# Minibinder variants against the tRNA methyltransferase MnmD

Target sequence, from Bacteroidota tRNA (5-methylaminomethyl-2-thiouridine)(34)-methyltransferase MnmD: MELRLCEDGSHTLFSTVSGECYHSIHGAYTESNHIFIQLGMLAHQKKNLHILEVGFGTGLNAFLTATEATFRNMDVSYIGLEPFPVSLQLQQSLNYSGYILNRKVDEIRNSEVEDIIFSNDYLIKASEKMNTAWFNQLFSFLHQSAWSKSLKFEDHFLFEKRLEGIMEVSLPENSFDVIYFDAFSPEAQAELWTAEVFEKCYRLLDYNGILVTYCAKGVVKRALKAAGFIVENLPGPPGKREITRAVKRT

Starting minibinder, 65 residues: MNKKEFLAAFKDRSLAINYAAIALVMRMKKKGYSEEQQEEIYDELAAKGDELTVDELRAAYDGVQ

Folding the sequences together gives this model.
Amino acid sequence: MELRLCEDGSHTLFSTVSGECYHSIHGAYTESNHIFIQLGMLAHQKKNLHILEVGFGTGLNAFLTATEATFRNMDVSYIGLEPFPVSLQLQQSLNYSGYILNRKVDEIRNSEVEDIIFSNDYLIKASEKMNTAWFNQLFSFLHQSAWSKSLKFEDHFLFEKRLEGIMEVSLPENSFDVIYFDAFSPEAQAELWTAEVFEKCYRLLDYNGILVTYCAKGVVKRALKAAGFIVENLPGPPGKREITRAVKRT
Amino acid sequence: MNKKEFLAAFKDRSLAINYAAIALVMRMKKKGYSEEQQEEIYDELAAKGDELTVDELRAAYDGVQ
Repeated sequence: MELRLCEDGSHTLFSTVSGECYHSIHGAYTESNHIFIQLGMLAHQKKNLHILEVGFGTGLNAFLTATEATFRNMDVSYIGLEPFPVSLQLQQSLNYSGYILNRKVDEIRNSEVEDIIFSNDYLIKASEKMNTAWFNQLFSFLHQSAWSKSLKFEDHFLFEKRLEGIMEVSLPENSFDVIYFDAFSPEAQAELWTAEVFEKCYRLLDYNGILVTYCAKGVVKRALKAAGFIVENLPGPPGKREITRAVKRT
Repeated sequence: MNKKEFLAAFKDRSLAINYAAIALVMRMKKKGYSEEQQEEIYDELAAKGDELTVDELRAAYDGVQ
């Protein structure tokens, strides 16, 4: 495992075993925010979300999800699956705590939206605690939490990480609103991008639940359709033409 | 001090105080304050150091005409 710097200034990890980065070198934050936050978490209308992540990896998607849940007054129950966890030493070298605070500040500076903070009493209170120490506490919570134990970070984020893969884990059917499917590529982990795996994902989702992934390959889209999903092609982040969202309709 | 120096003073503060500072800067720009007018306000607020609050930034924001 080796630390790598992305083009957006966020960190990712390179796996010498898989020969791939955990995230796009064009931007770990940019990709995760676009695909999993904007087109996943925030696309669903519920204020109480149940999210399953296939490939917890660096914890970036969980980090961003907890941040948005706090910021937006949303309650999230989050389960992250990871059969091959990153070492604590490598986790501690990631720049997410400082990077995310600075990135949110920069986005506000560039948005031209004035007075948003002063019109929302909840946002004022939530934002007052969200400093460097708070982001460090969230990062530590995600990586130091005991496996297979459901633990809460403050009021909005219930978290459990499982030392299991998607095909080994036992979870209740029809119980998740969103699946983040963030495994290594089909070239590196072909066994995860099959109709059989996606059939299990389909069974775990509640009706109108969604699965989001970075991969837009035709073989993956066909496997999703074979599993029963309605497949949507959505615009990708900078540097990628499209991403895939899959819907479990009634 | 200038806008860049003012905003940089909040680097390790909460998200709320960074938001409030940006909101103040944007309102002064929209209302056509000169750079000299803005820098006087930045100097006054910066003199409070780490004791500067969101409510004080709100008061300055509300005072922009």

The site combined target helices bearing Phe71, Leu101, Val105, Ile108 and Ser127 with a loop running from Ser111 to Phe118, where acidic residues preceded a hydrophobic stretch. The binder's second helix lay across this surface. At one end, binder Leu15 and Ala16 made backbone hydrogen bonds to the target; at the other, binder Lys30 paired with target Glu114. Arg58 and Tyr61, on the binder's fourth helix, met target Phe118.

All structures and binding effects described here were predicted by computation, not measured in a laboratory.

## Ala20Gly and Tyr61Phe

The first mutant combined Ala20Gly with Tyr61Phe and was predicted to strengthen binding. Binder Ala20 had rested against target Phe118, whereas glycine only grazed it and Ile117. Binder Phe61 stayed against target Asp115 and Phe118 but, lacking a hydroxyl, lost the hydrogen bond to Asp115. Binder Leu15 also reached target Ile108, so the helix may have settled differently. Both edits were carried forward, with neither individually credited.

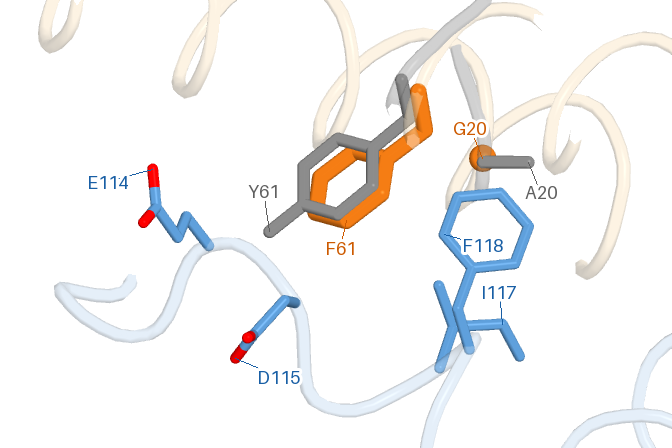
Tyr61Phe and Ala20Gly, with old side chains in gray, new ones in orange, and target Glu114, Asp115, Ile117 and Phe118 in blue. Here and below, any dashes link polar atoms that lie close in one sampled model; the text follows the consensus of the predictions, so the two can differ.

## Lys11Trp and Ser14Val

Lys11Trp with Ser14Val ranked far lower than the best design so far. In the loop before the binder's second helix, Lys11 had brushed target Leu101 and Asn102, and Ser14 had lain against target Glu128. The mutant could not be placed reliably on the target. Either hydrophobic replacement may have disturbed this polar loop.

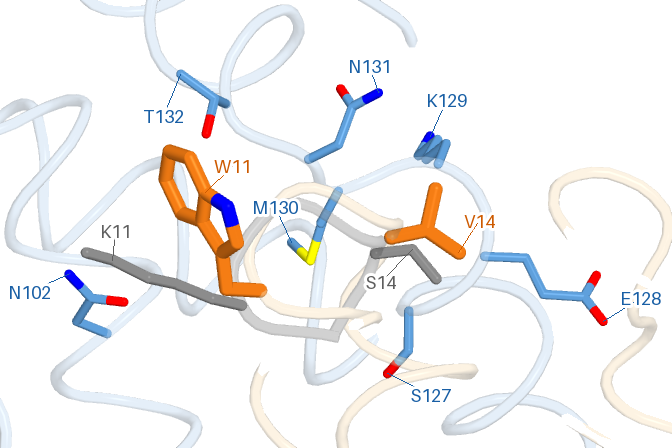
Ser14Val and Lys11Trp are shown with target Asn102 and the stretch from Ser127 to Thr132.

## Leu15Lys and Lys30Arg

With Leu15Lys and Lys30Arg, computed binding went down sharply. Binder Leu15 had nestled among target Phe71, Leu101, Lys104, Ile108, Ser127 and Met130, while binder Lys30 formed a salt bridge to target Glu114. No dependable complex emerged. Placing a charge in leucine's largely hydrophobic pocket seemed the likelier cause, since arginine preserved the charge at position 30.

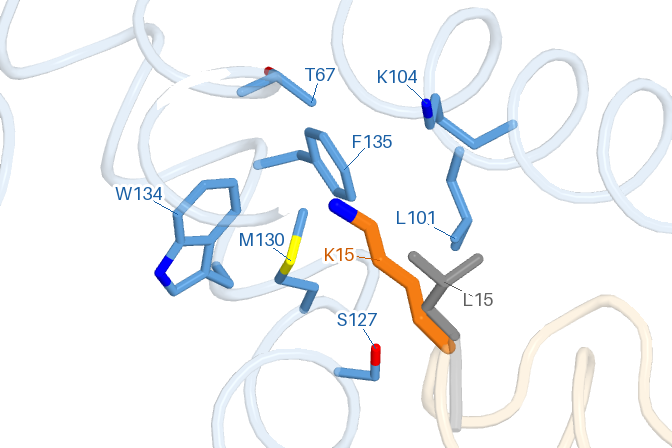
Leu15Lys is laid onto the earlier design's pose, near target Leu101, Lys104, Met130 and Phe135.

## Arg58Phe

Arg58Phe alone brought a large predicted loss. Arg58, on the binder's fourth helix, had leaned on target Phe118, but the mutant's position on the target was uncertain. Although aromatic rings can pair well, this position may have needed arginine's flexibility or charge.

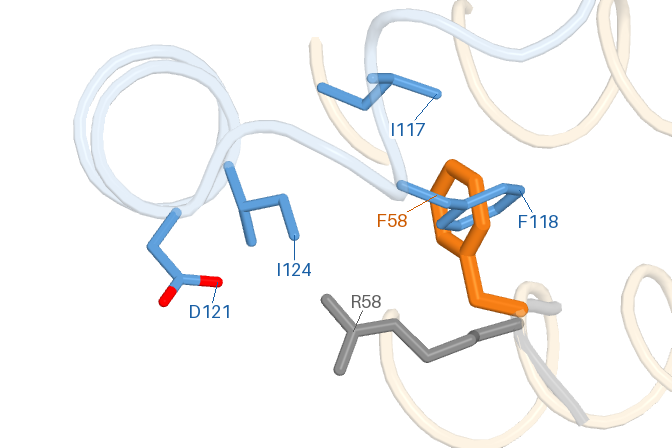
Arg58Phe is overlaid on the earlier design's pose, with target Ile117, Phe118, Asp121 and Ile124.

## Leu15Phe and Phe61Tyr

The mutant carrying Leu15Phe and Phe61Tyr came out behind in the prediction. Binder Phe15 kept the backbone hydrogen bonds to target Ser127 and Met130 but exchanged contact with Leu101 for Val105. Binder Tyr61 recovered its hydrogen bond to target Asp115. The rigid ring at position 15 may have fitted less well than leucine, though the edits were not separated.

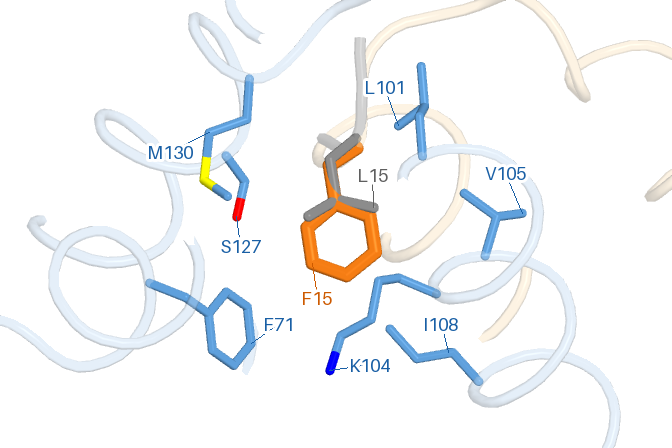
Leu15Phe appears among target Phe71, Leu101, Lys104, Val105, Ile108, Ser127 and Met130.

## Asn18Gln

Asn18Gln left computed binding essentially unchanged. Either amide, on the binder's second helix, rested against target Val105. Binder Tyr19 gained a hydrogen bond to the backbone of target Lys104 but left Leu123, and binder Leu15 lost contact with target Phe71 and Ile108. These shifts may have offset each other, and Asn18 was retained.

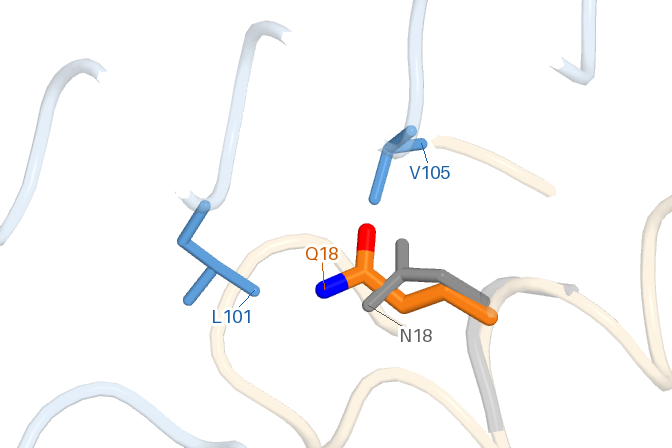
Asn18Gln is shown beside target Leu101 and Val105.

## Asn18Tyr and Tyr19Leu

Together, Asn18Tyr and Tyr19Leu were predicted to weaken binding greatly. Binder Asn18 had touched target Val105, while binder Tyr19 had spanned target Ile108, Ile116, Ile117 and Leu123. The mutant had no convincing bound arrangement. Leucine may have covered that hydrophobic patch poorly, or the new ring at position 18 may have crowded the interface.

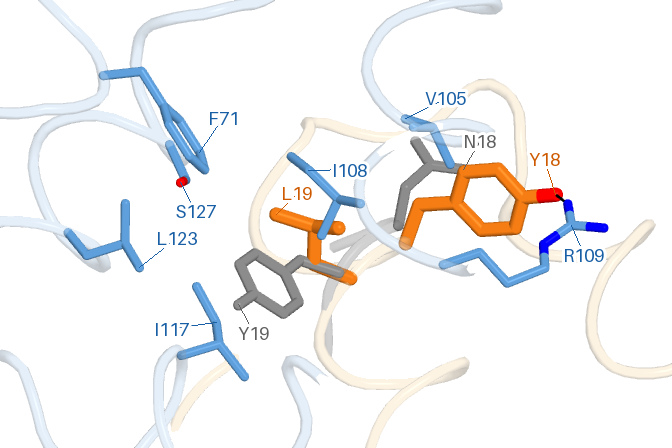
Tyr19Leu and Asn18Tyr are drawn with target Phe71, Val105, Ile108, Ile117 and Leu123.

## Ala16Ser

Ala16Ser ranked far below the best design so far. Near the start of the second helix, binder Ala16 had sat against target Ser127 and Glu128, bonding backbone to backbone with Ser127. With serine, the binder's placement became unreliable. So close an approach probably left little room for a hydroxyl, which would also need a hydrogen-bond partner.

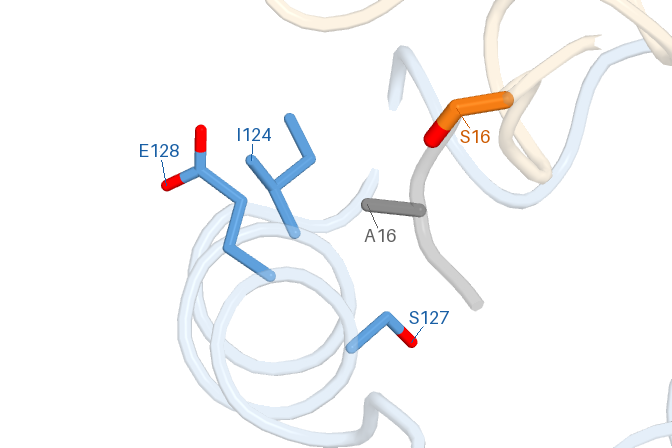
Ala16Ser is laid onto the earlier design's pose, beside target Ile124, Ser127 and Glu128.

## Lys30Arg

On its own, Lys30Arg came out about level in the prediction. Arginine preserved the salt bridge from the binder's second helix to target Glu114, suggesting that either positive side chain served. This pointed to Leu15Lys as the source of the earlier paired loss. Lys30 stayed in the design.

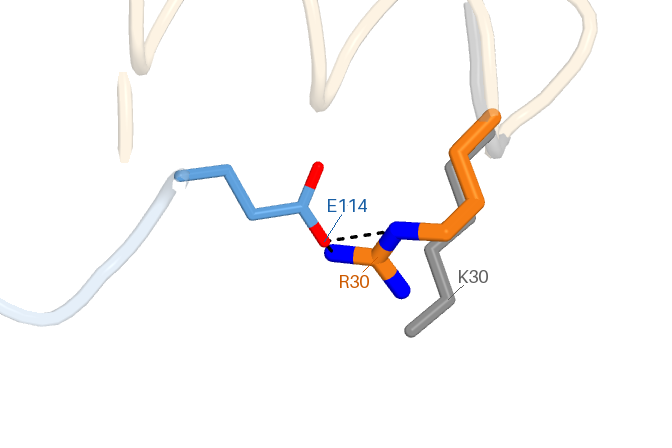
Lys30Arg is shown with target Glu114.

## Asp12Ile

Computed binding went down steeply with Asp12Ile. Both the old and new residues in this binder loop only skimmed target Thr132, so the contacts did not explain the result. Aspartate may have supported the loop's own shape in a way that branched, hydrophobic isoleucine could not.

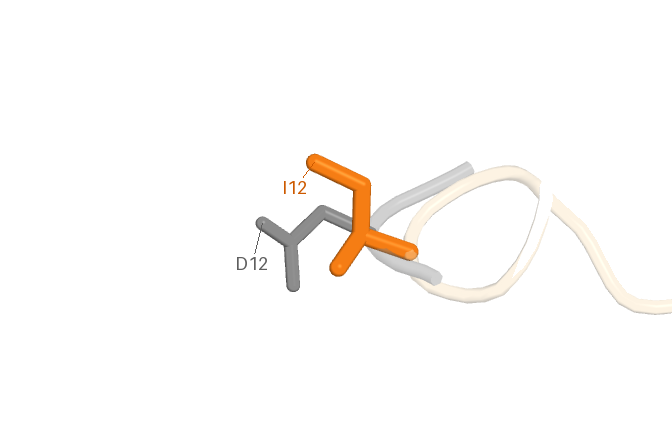
Asp12Ile is shown with no target residue close enough to be drawn.

## Ser14Ala and Arg58Thr

Pairing Ser14Ala with Arg58Thr produced a large predicted loss. Binder Ser14 and Arg58 had met target Glu128 and Phe118, respectively, and the mutant's interface could not be modelled with confidence. One edit removed a hydroxyl and the other a long, charged side chain; either or both could have been responsible.

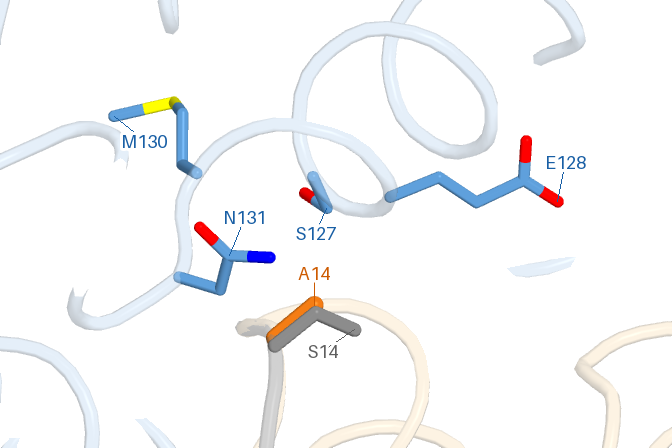
Ser14Ala appears with target Ser127, Glu128, Met130 and Asn131.

## Ser14Glu

The Ser14Glu mutant came out far behind in the prediction. Binder Glu14 still touched target Glu128 and also reached Asn131, but it brought like charges together. Serine just ahead of a helix often caps it by bonding to exposed backbone amides. Losing such a cap would fit the valine, alanine and glutamate mutants alike, although this remained an inference.

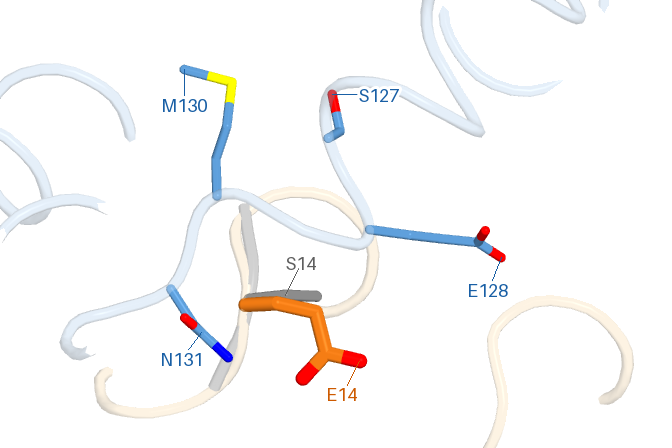
Ser14Glu is drawn beside target Ser127, Glu128, Met130 and Asn131.

## Arg13Met

Arg13Met was predicted to weaken binding. Arginine and methionine at this binder loop position both made only glancing contact with target Leu101 and Asn131. The contacts offered no explanation, though the lost positive charge may have mattered.

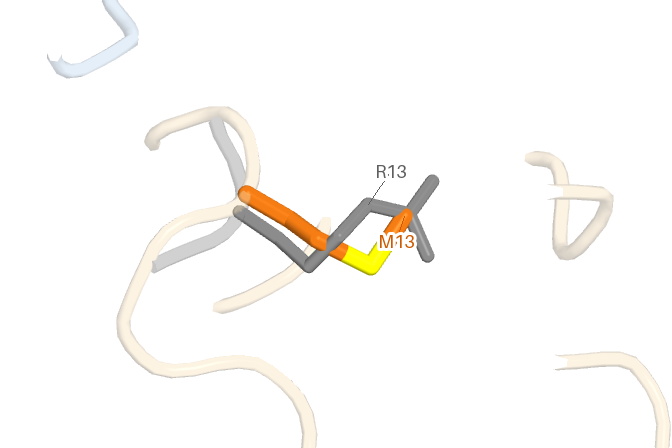
Arg13Met is shown without target residues, none being near enough to draw.

## Val54Ile and Phe61Tyr

Val54Ile with Phe61Tyr ranked higher than the best design so far. On the fourth helix, binder Val54 had touched target Glu128; the longer isoleucine also reached Phe118 and Ile124. Binder Tyr61 lay against target Asp115 and Phe118, as phenylalanine had, without a hydrogen bond. Elsewhere, binder Arg58 gained a salt bridge to target Asp121, while binder Leu15 and Tyr19 lost touch with target Ile108 and Leu123, respectively.

Fuller hydrophobic packing at position 54 was a plausible explanation, but no mutant isolated it. Both edits were carried forward alongside Gly20.

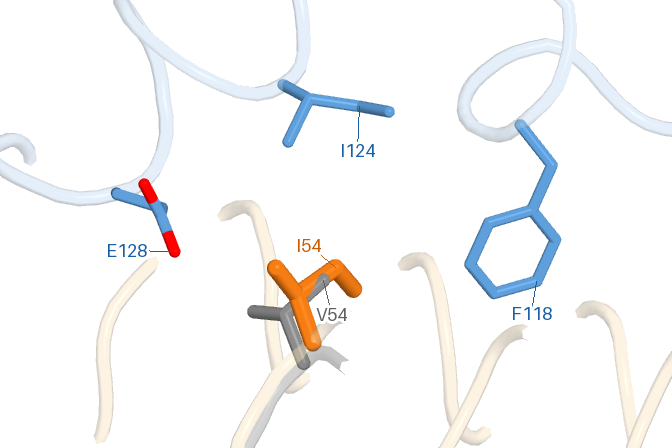
Val54Ile is shown with target Phe118, Ile124 and Glu128.

## Met26Lys

With Met26Lys, computed binding went up. On the second helix, binder Met26 had scarcely reached target Ser111 and Val113. Lysine hydrogen-bonded to the backbone of target Ile108, Ser111 and Val113 and lay along Arg109 and Glu114. Its ammonium group probably suited the carbonyl oxygens exposed where the target helix gave way to a loop, to which methionine could donate no hydrogen bond.

Binder Ala16 and Tyr61 also gained hydrogen bonds to target Ser127 and Glu114, respectively, while binder Leu15 lost its packing against Ser127. The edit was kept.

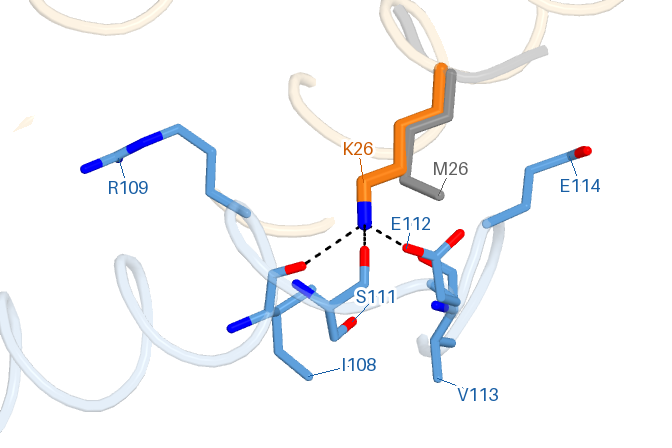
Met26Lys appears with target Ile108, Arg109 and the stretch from Ser111 to Glu114.

## Leu15Lys and Tyr19Phe

Leu15Lys combined with Tyr19Phe ranked far lower. Binder Leu15 had fitted among target Phe71, Leu101, Lys104 and Met130, and binder Tyr19 against target Phe71, Ile108, Ile116 and Ile117. No trustworthy placement was found. The result echoed the earlier lysine at position 15, although removing the tyrosine hydroxyl may also have contributed.

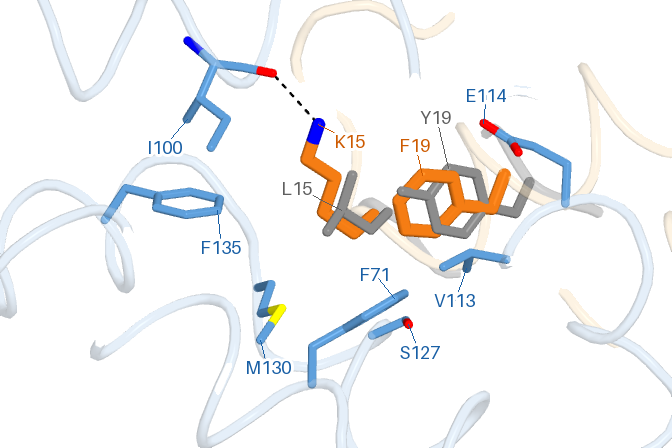
Leu15Lys and Tyr19Phe are drawn with target Phe71, Ile100, Val113, Met130 and Phe135.

## Leu15Gly

Leu15Gly was predicted to weaken binding severely. Glycine removed the binder side chain that had lain between target Phe71, Leu101, Lys104 and Met130, and the complex became uncertain. Because no charge was introduced, this suggested that the pocket needed to be filled, though glycine may also have loosened the helix.

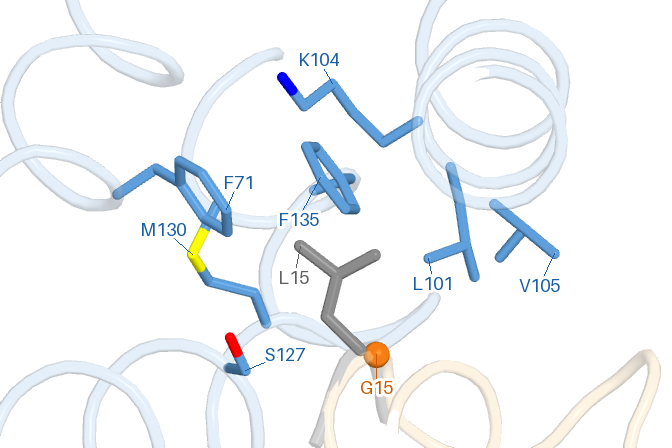
Leu15Gly is shown among target Phe71, Leu101, Lys104, Ser127 and Met130.

## Leu15Trp and Leu57Phe

Leu15Trp with Leu57Phe came out far behind in the prediction. Binder Trp15 kept its backbone hydrogen bonds and reached target Thr67, Ile100 and Phe135, but left Leu101 and Lys104. Binder position 57, on the fourth helix, hardly met target Phe118 with either side chain.

Along the second helix, binder Tyr19 traded target Ile116 for Val113, and binder Ala23 reached target Glu114. Binder Ala16 and Lys26 each lost a hydrogen bond, to target Ser127 and Val113, respectively. The bulky indole may have displaced the helix, though a cost from Phe57 could not be excluded.

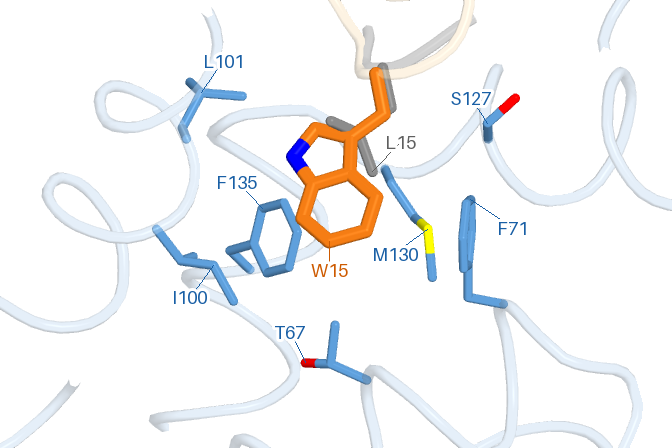
Leu15Trp appears with target Thr67, Phe71, Ile100, Leu101, Met130 and Phe135.

## The final design: Ala20Gly, Met26Lys and Val54Ile

The best design overall was the Met26Lys mutant: MNKKEFLAAFKDRSLAINYGAIALVKRMKKKGYSEEQQEEIYDELAAKGDELTIDELRAAYDGVQ

It carried Ala20Gly, Met26Lys and Val54Ile, with position 61 returned to tyrosine. It ranked far higher than the start, and its interface was predicted with confidence.

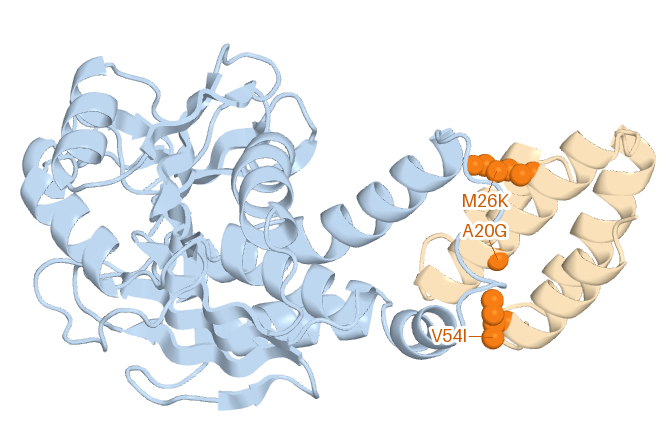
The whole final complex shows the target in pale blue, the binder in pale orange, and side chains that differ from the start as orange spheres.

## What MnmD wanted from a binder

The predictions favored a second helix anchored by binder Leu15, a medium-sized aliphatic side chain in the pocket around target Phe71, Leu101 and Met130. Beside it, they favored a small, nonpolar Ala16 where the backbones met, and probably the broad ring of Tyr19 over the target's isoleucines. Farther along, binder Lys26 supplied hydrogen bonds to the target backbone, and either lysine or arginine at position 30 paired with target Glu114. Binder position 18 accepted asparagine or glutamine.

On the fourth helix, the favored arrangement gathered binder Ile54, Arg58 and an aromatic residue at position 61 around target Phe118, with Arg58 also bridging to target Asp121. Support for binder Ile54, like that for Gly20, came only from paired edits.

The predictions disfavored glycine at binder position 15, as well as every mutant with a charged or aromatic residue there. They also argued against serine at 16, phenylalanine at 58, and the replacements tried at binder Asp12, Arg13 and Ser14, a polar loop best left intact even where it hardly touched the target.